Student: The target is Streptomyces primosome assembly protein PriA, possibly just one domain of it: MPYIAWHPRTRRPLVVLTRSGAGARVRLVHSDTPFEVPVPELQHYPWAADPHAPPGFVAVLLDTPHAVREGDWVVVVGCARRVRAQAACSAGSRVLELEGYGKWVLAAPRVAYRRPSAGGRAP

The starting design is a 65-residue minibinder: MIKIYKVEVDGVKYKLFIDLDTGNVVNLKAKGKAYVDFEAYKDEKGRLILVYYDKYYNEVKRVLD

Predicted structure:
């Protein structure tokens, strides 16, 4: 299953498609064009040094707008902002009410930060 | 008041519906699959700024108004 890792050199979360030895095949969330990065350049959530991730949160890929959950955080205008509410919008889009911002439309794939499930994680 | 802005990124045409009172993008339509996230805000001078990343990972900031 694809997952999100932090890439400090580019300061972007990346979708990790496959890993083989010291290399990883990755892509940007909004791109279908894969490229290669060395595995040591990737950091894994919740331990990644992503400045937008709330402490202890993991990054998840919202493949479609319906994947968003209240309590997720999304980066909009330079800040991670908590999703307080959501409503259906036309054509499968969702209008989010973001704390500290207001309404914002989720229509394309996006990274969100999500509290991991109960079951323990290394601090 | 909602104003529609047309932008093209990496060969995909978008219509951005921006609430001029807040500066927020409140609706978005793409001609094709949407690959790009859009953010908008008003700067300290009241100018409407659009921010996105292109396929080469370049941050693009544009003044819309």
């Amino acid at each position: 299953m694809p997952y999100i890792a932090w890439h400090p050199r580019t300061r972007r979360p990346l979708v990790v498609l496959t890993r083989s030895g010291a290399g990883a095949r990755v892509r940007l969330v909004h791109s279908d064009t894969p490229f290669e990065v060395p595995v040591p350049e990737l950091q894994h959530y919740p331990w990644a040094a992503d400045p937008h991730a709330p402490p202890g949160f993991v990054a998840v890929l919202l493949d479609t707008p319906h994947a968003v959950r209240e309590g997720d955080w999304v980066v909009v205008v330079g800040c991670a902002r908590r999703v307080r509410a959501q409503a259906a919008c036309s054509a499968g889009s969702r209008v989010l009410e973001l704390e500290g911002y207001g309404k914002w439309v989720l229509a394309a794939p996006r990274v969100a930060y999500r509290r991991p499930s109960a079951g323990g994680r290394a601090p | 008041m909602i104003k529609i802005y047309k932008v093209e990124v990496d060969g995909v045409k978008y219509k951005l519906f921006i609430d001029l009172d807040t500066g927020n993008v409140v609706n978005l339509k793409a001609k094709g699959k949407a690959y790009v996230d859009f953010e908008a805000y008003k700067d300290e001078k009241g100018r409407l700024i659009l921010v996105y990343y292109d396929k080469y990972y370049n941050e693009v900031k544009r003044v819309l108004d």

Which part of the target are we looking at?

Tutor: Its strands include R12, V76, S90, Y101 to L106, and R110, while loops supply L28 to D32, V77, and A107 to P109. Every structure and binding outcome here is computed rather than measured.

Student: Which binds more tightly, F38I/E39R/Y53R or the reference, our best design so far?

Tutor: The reference, which is the starting design, is predicted to. The variant gains positive charge in strands 4 and 5 and loses a loop aromatic. Neither design has a reliable pose, so contacts cannot explain the difference.

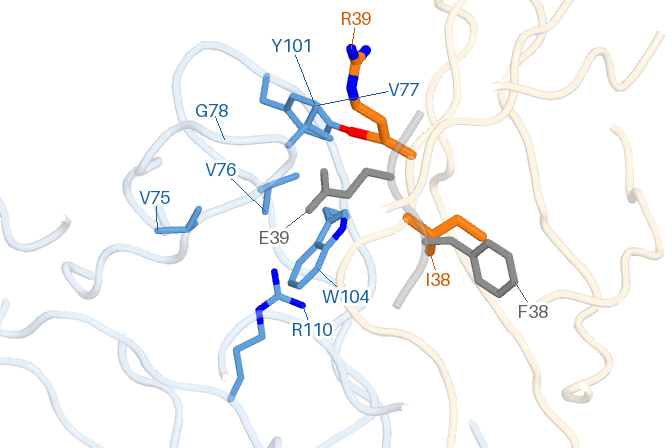
Binder mutations E39R and F38I with target V76, W104 and R110, showing old side chains in gray, new ones in orange and target residues in blue. The close-ups each come from a single predicted structure, whose polar contacts are dashed; only those that persist from model to model count as bonds in the text.

Student: Should N24D/V26G/Y53E go into affinity maturation?

Tutor: No; predicted binding falls. It adds acids and puts glycine, a poor strand former, into strand 3, but the placement stays uncertain.

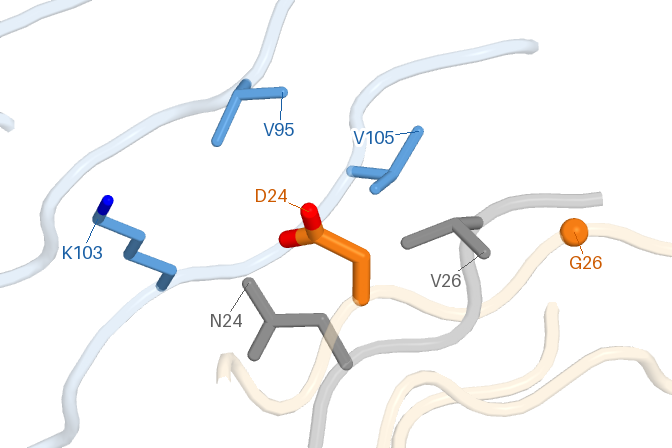
N24D and V26G with target V95, K103 and V105, the old binder overlaid on the new pose.

Student: Is the effect of L28F/E39M/Y57M positive, negative or null?

Tutor: Negative, in the prediction. These hydrophobic replacements in strands 3, 4 and 6 yield no dependable interface.

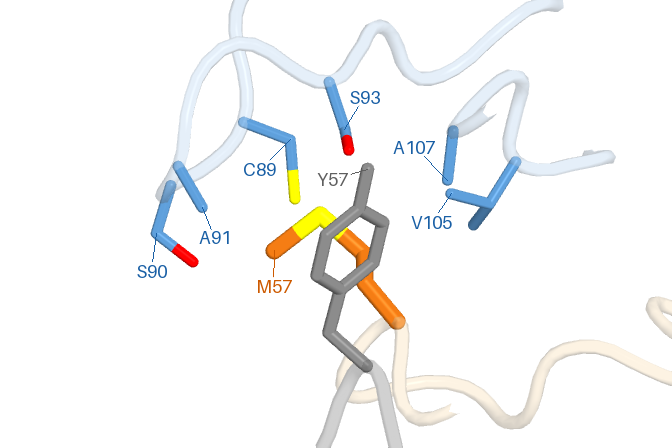
Y57M with target C89, S90 and V105, the old binder overlaid on the new pose.

Student: True or false: N24M weakens binding.

Tutor: True, as modelled. A strand 3 amide gives way to a greasy chain, with no trustworthy contacts to show why that matters.

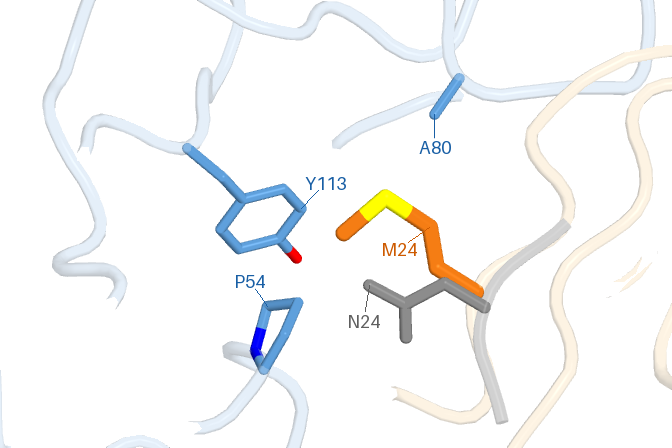
N24M with target P54, A80 and Y113, the old binder overlaid on the new pose.

Student: True or false: E39N/Y57W changes binding very little.

Tutor: False; computed binding deteriorates. Removing an acid and enlarging an aromatic leaves the pose unresolved.

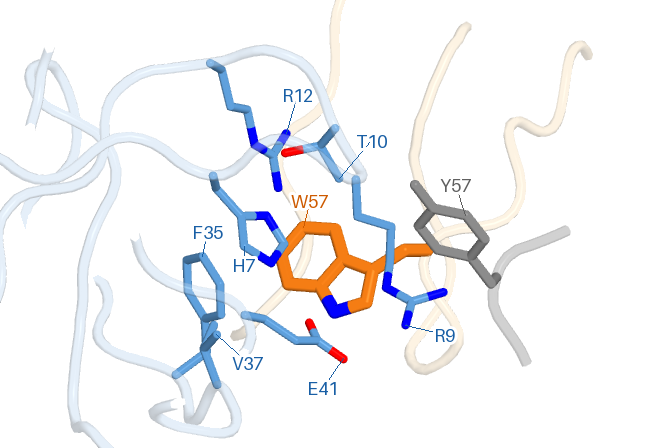
Y57W with target H7, R12 and F35, the old binder overlaid on the new pose.

Student: L28R: good idea or bad?

Tutor: Bad; expected affinity drops. Strand 3 trades a hydrophobic side chain for a charged one, again without a convincing pose.

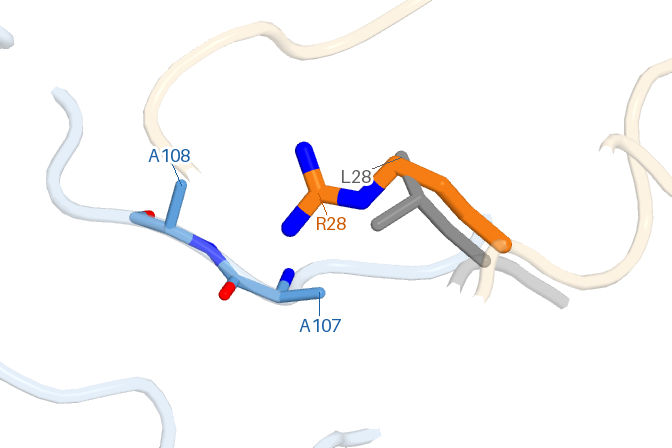
L28R with target A107 and A108.

Student: Which binds better, N24E/N27I/Y53W or the reference?

Tutor: The predictions favor the reference. Both strand 3 asparagines go and strand 5 gains bulk, but no firm contacts single out a cause.

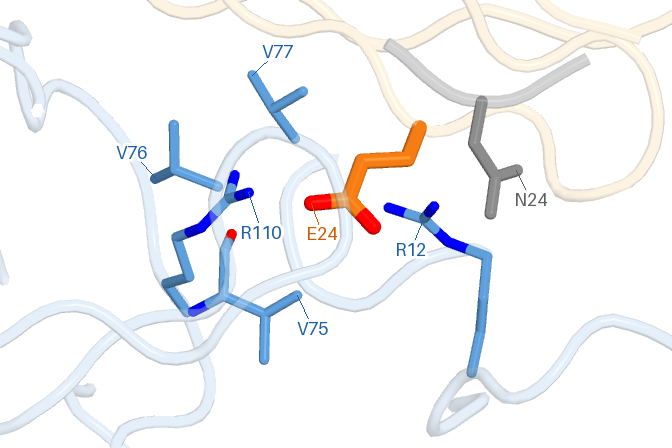
N24E with target R12, V76 and R110, the old binder overlaid on the new pose.

Student: Is N27A/V36T/Y53K worth keeping?

Tutor: No; it lowers predicted binding. It removes an amide, makes the loop more polar and adds a positive charge, and the docking remains doubtful.

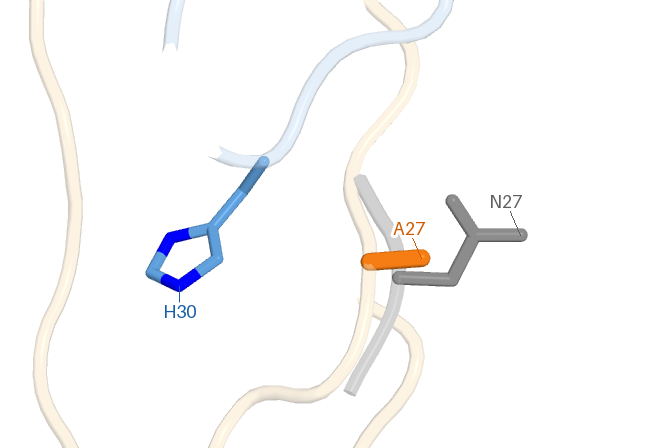
N27A with target H30, the old binder overlaid on the new pose.

Student: Is N24T positive, negative or null?

Tutor: The computed effect is negative. Threonine suits strands and can hydrogen-bond, yet no clear pose emerges. The starting design remains the reference.

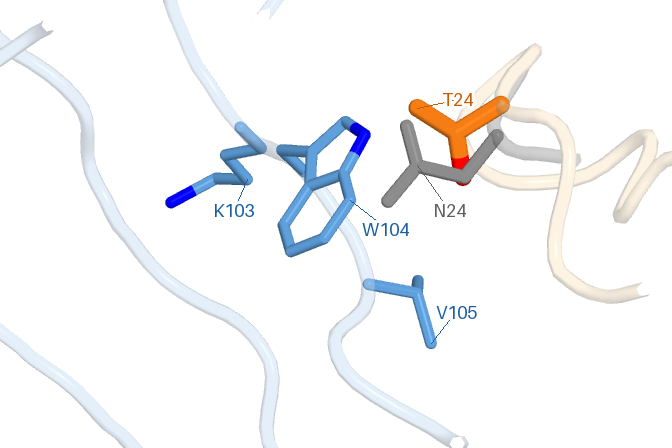
N24T with target K103, W104 and V105, the old binder overlaid on the new pose.

Student: True or false: V36A/A40S makes a weaker binder.

Tutor: False; it is predicted to be stronger, and a credible pose appears. The binder's loop residue A36 just grazes target A107 and A108, while S40 in strand 4 forms a backbone hydrogen bond to target Y101. Less bulk at 36 may let the loop settle, but neither mutation is tested alone. Both enter the reference.

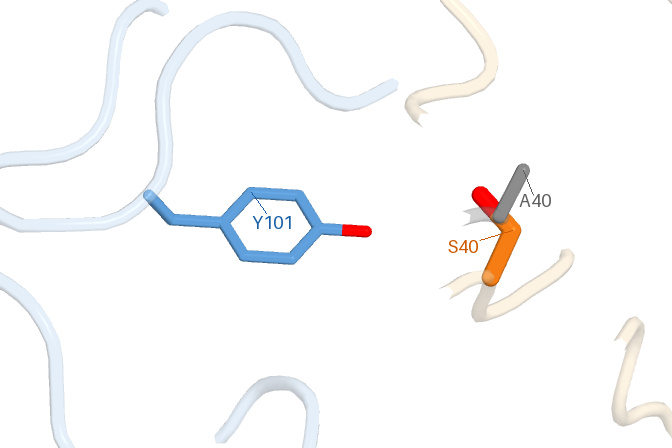
A40S with target Y101.

Student: True or false: V26W/K29F/E39Y makes little difference.

Tutor: False; modelled binding deteriorates sharply and the pose becomes unreliable. In the reference, binder V26 rests against target K103, and binder K29 against target S90. Binder E39 lies on target V76 and V77, hydrogen-bonds to the V77 backbone and forms a salt bridge with R110. The aromatics may crowd this surface, and tyrosine cannot replace that charge pair.

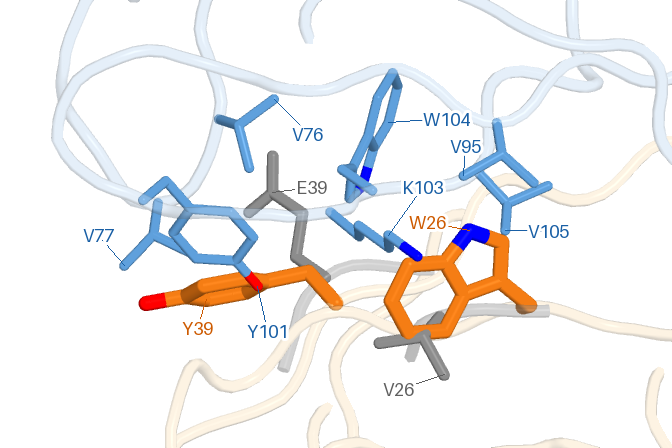
E39Y and V26W with target V76, K103 and W104, the variant overlaid on the earlier pose.

Student: Is K29V a good idea?

Tutor: A bad one; predicted affinity plunges. This mutation alone loses the defined pose, including the lysine's contact with target S90. Short, nonpolar valine probably suits that serine's hydroxyl poorly.

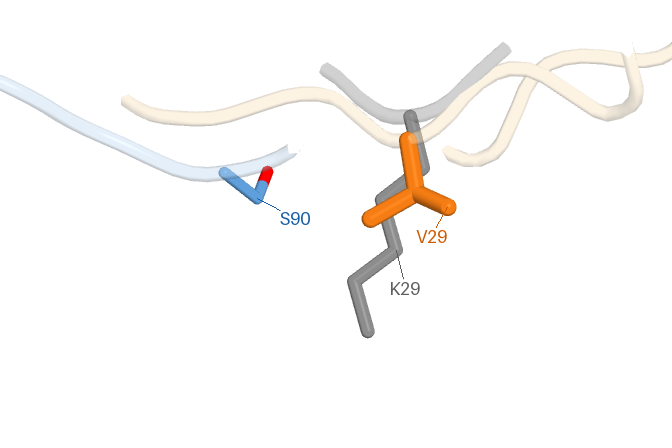
K29V with target S90.

Student: Which holds the target more tightly, D37N or the reference?

Tutor: D37N is expected to, and it is carried forward. In the binder's loop, aspartate touches target W104, A107 and A108, hydrogen-bonds to the A108 backbone and pairs with R110. Asparagine gives up that salt bridge and the packing against A107, but adds a hydrogen bond to the A107 backbone. An amide can donate as well as accept hydrogen bonds, which plausibly suits exposed backbone better.

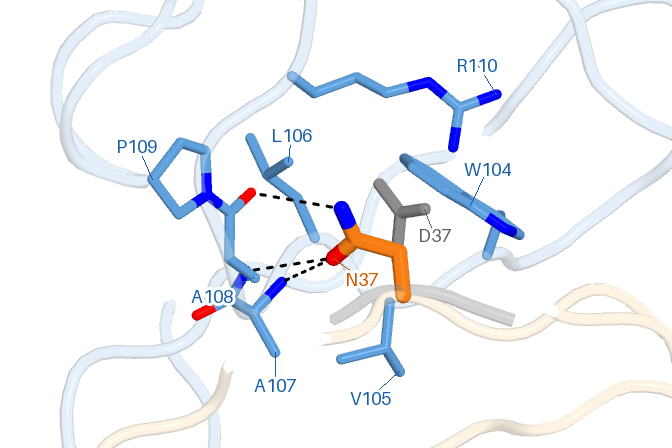
D37N with target W104, A107, A108 and R110.

Student: Should we adopt V26A/L28I/F38M?

Tutor: No; it badly undermines predicted binding. In the reference, binder V26 meets target K103, binder L28 covers target V105 and A107, and binder F38 makes a backbone hydrogen bond to target W104. None of the replacements keeps a lasting contact. Binder N24 also loses its bond to the K103 backbone, and binder N27 its bonds to S90, suggesting that strand 3 comes away as a unit.

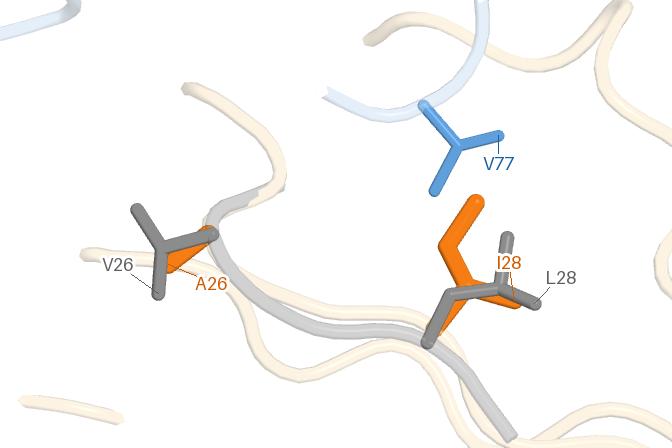
L28I and V26A with target V77, the old binder overlaid on the new pose.

Student: Is Y41W positive, negative or null?

Tutor: Essentially null, by the prediction. Either ring in strand 4 leans on target V77, so the larger one seems to add little. The reference keeps tyrosine.

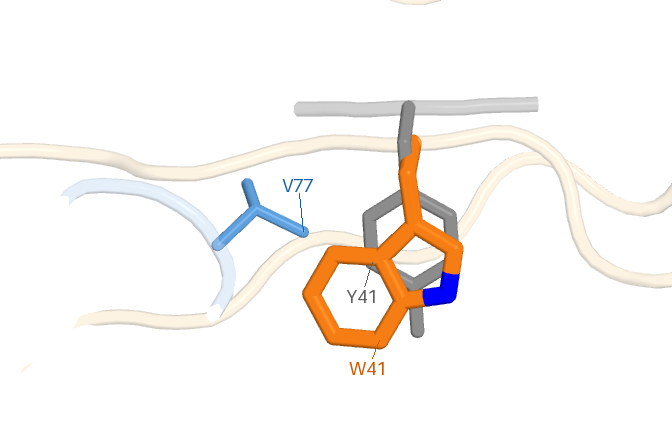
Y41W with target V77.

Student: True or false: F38I/E39K weakens binding.

Tutor: True; it is modelled as far weaker, with no dependable pose. Binder F38's backbone bond to target W104 disappears, along with binder E39's contacts with V76, V77 and R110. Lysine could repel that arginine, although F38I may also contribute.

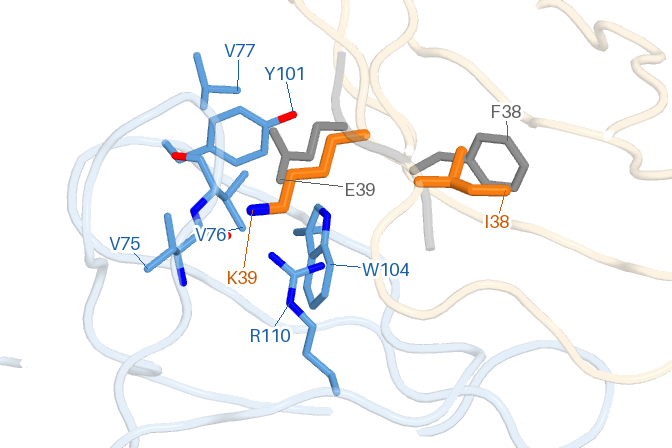
E39K and F38I with target V76, W104 and R110, the variant overlaid on the earlier pose.

Student: True or false: K29H/E39D/N58D leaves binding about the same.

Tutor: False; predicted binding improves, and all three join the reference. Binder D39 keeps the contact with target V76 and the R110 salt bridge, exchanging the V77 backbone bond for a hydrogen bond to W104. Meanwhile, binder F38 loses its backbone bond to W104. Binder H29 only brushes target S90, and position 58 makes no lasting contact before or after. The shorter acid may fit better, but its share cannot be isolated.

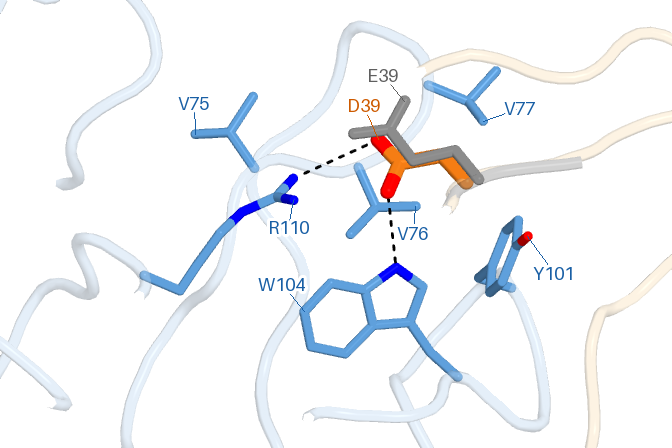
E39D with target V76, V77, W104 and R110.

Student: Y35W: good idea or bad?

Tutor: Good; computed affinity rises, so it stays. Tyrosine in the binder's loop hydrogen-bonds to target D32. Tryptophan instead spreads over target H30, S31, D32 and P109, with a backbone hydrogen bond to H30. Its broader ring probably more than repays the lost bond.

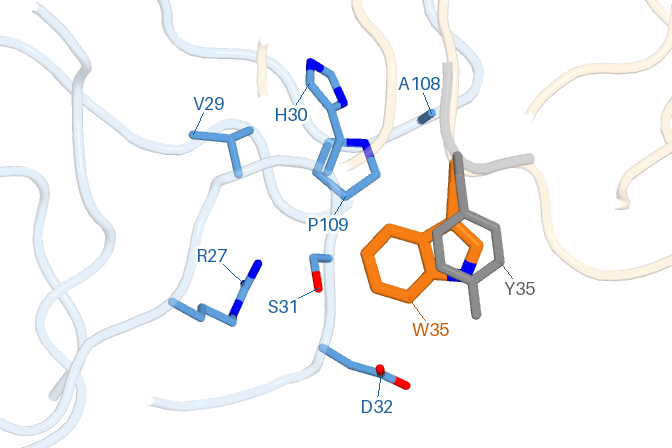
Y35W with target H30, S31, D32 and P109.

Student: Which design is best overall?

Tutor: The one carrying K29H/Y35W/V36A/D37N/E39D/A40S/N58D, predicted to bind far better than the start, with a well-defined interface: MIKIYKVEVDGVKYKLFIDLDTGNVVNLHAKGKAWANFDSYKDEKGRLILVYYDKYYDEVKRVLD

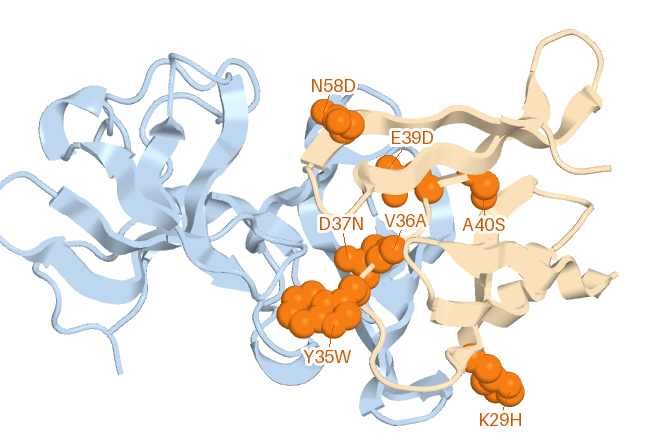
The final complex, with the target pale blue, the binder pale orange and side chains that differ from the start as orange spheres.

Student: So what does this target want from a binder?

Tutor: In binder strand 3, the predictions favor polar residues interspersed with modest hydrophobic ones. N24 hydrogen-bonds to the backbone of target Y101 and K103, while N27 and, in the final model, H29 hydrogen-bond to target S90. Binder V26 and L28 cover target K103 and A107, respectively.

In the binder's loop, they favor a broad aromatic at 35 and an amide at 37 for the backbone of target A107 to P109. These two gains have the clearest support, each being tested alone. Alanine at 36 is favored together with serine at 40, which makes a backbone bond to target Y101.

Strand 4 seems to need an acid at 39 facing target R110 and W104, and accepts either tyrosine or tryptophan at 41 against V77. Binder Y56 and Y57 extend the interface around target R12.

The predictions argue against valine at 29 and, less directly because those mutations come in groups, against removing the acid at 39, resizing V26, or replacing L28 or F38.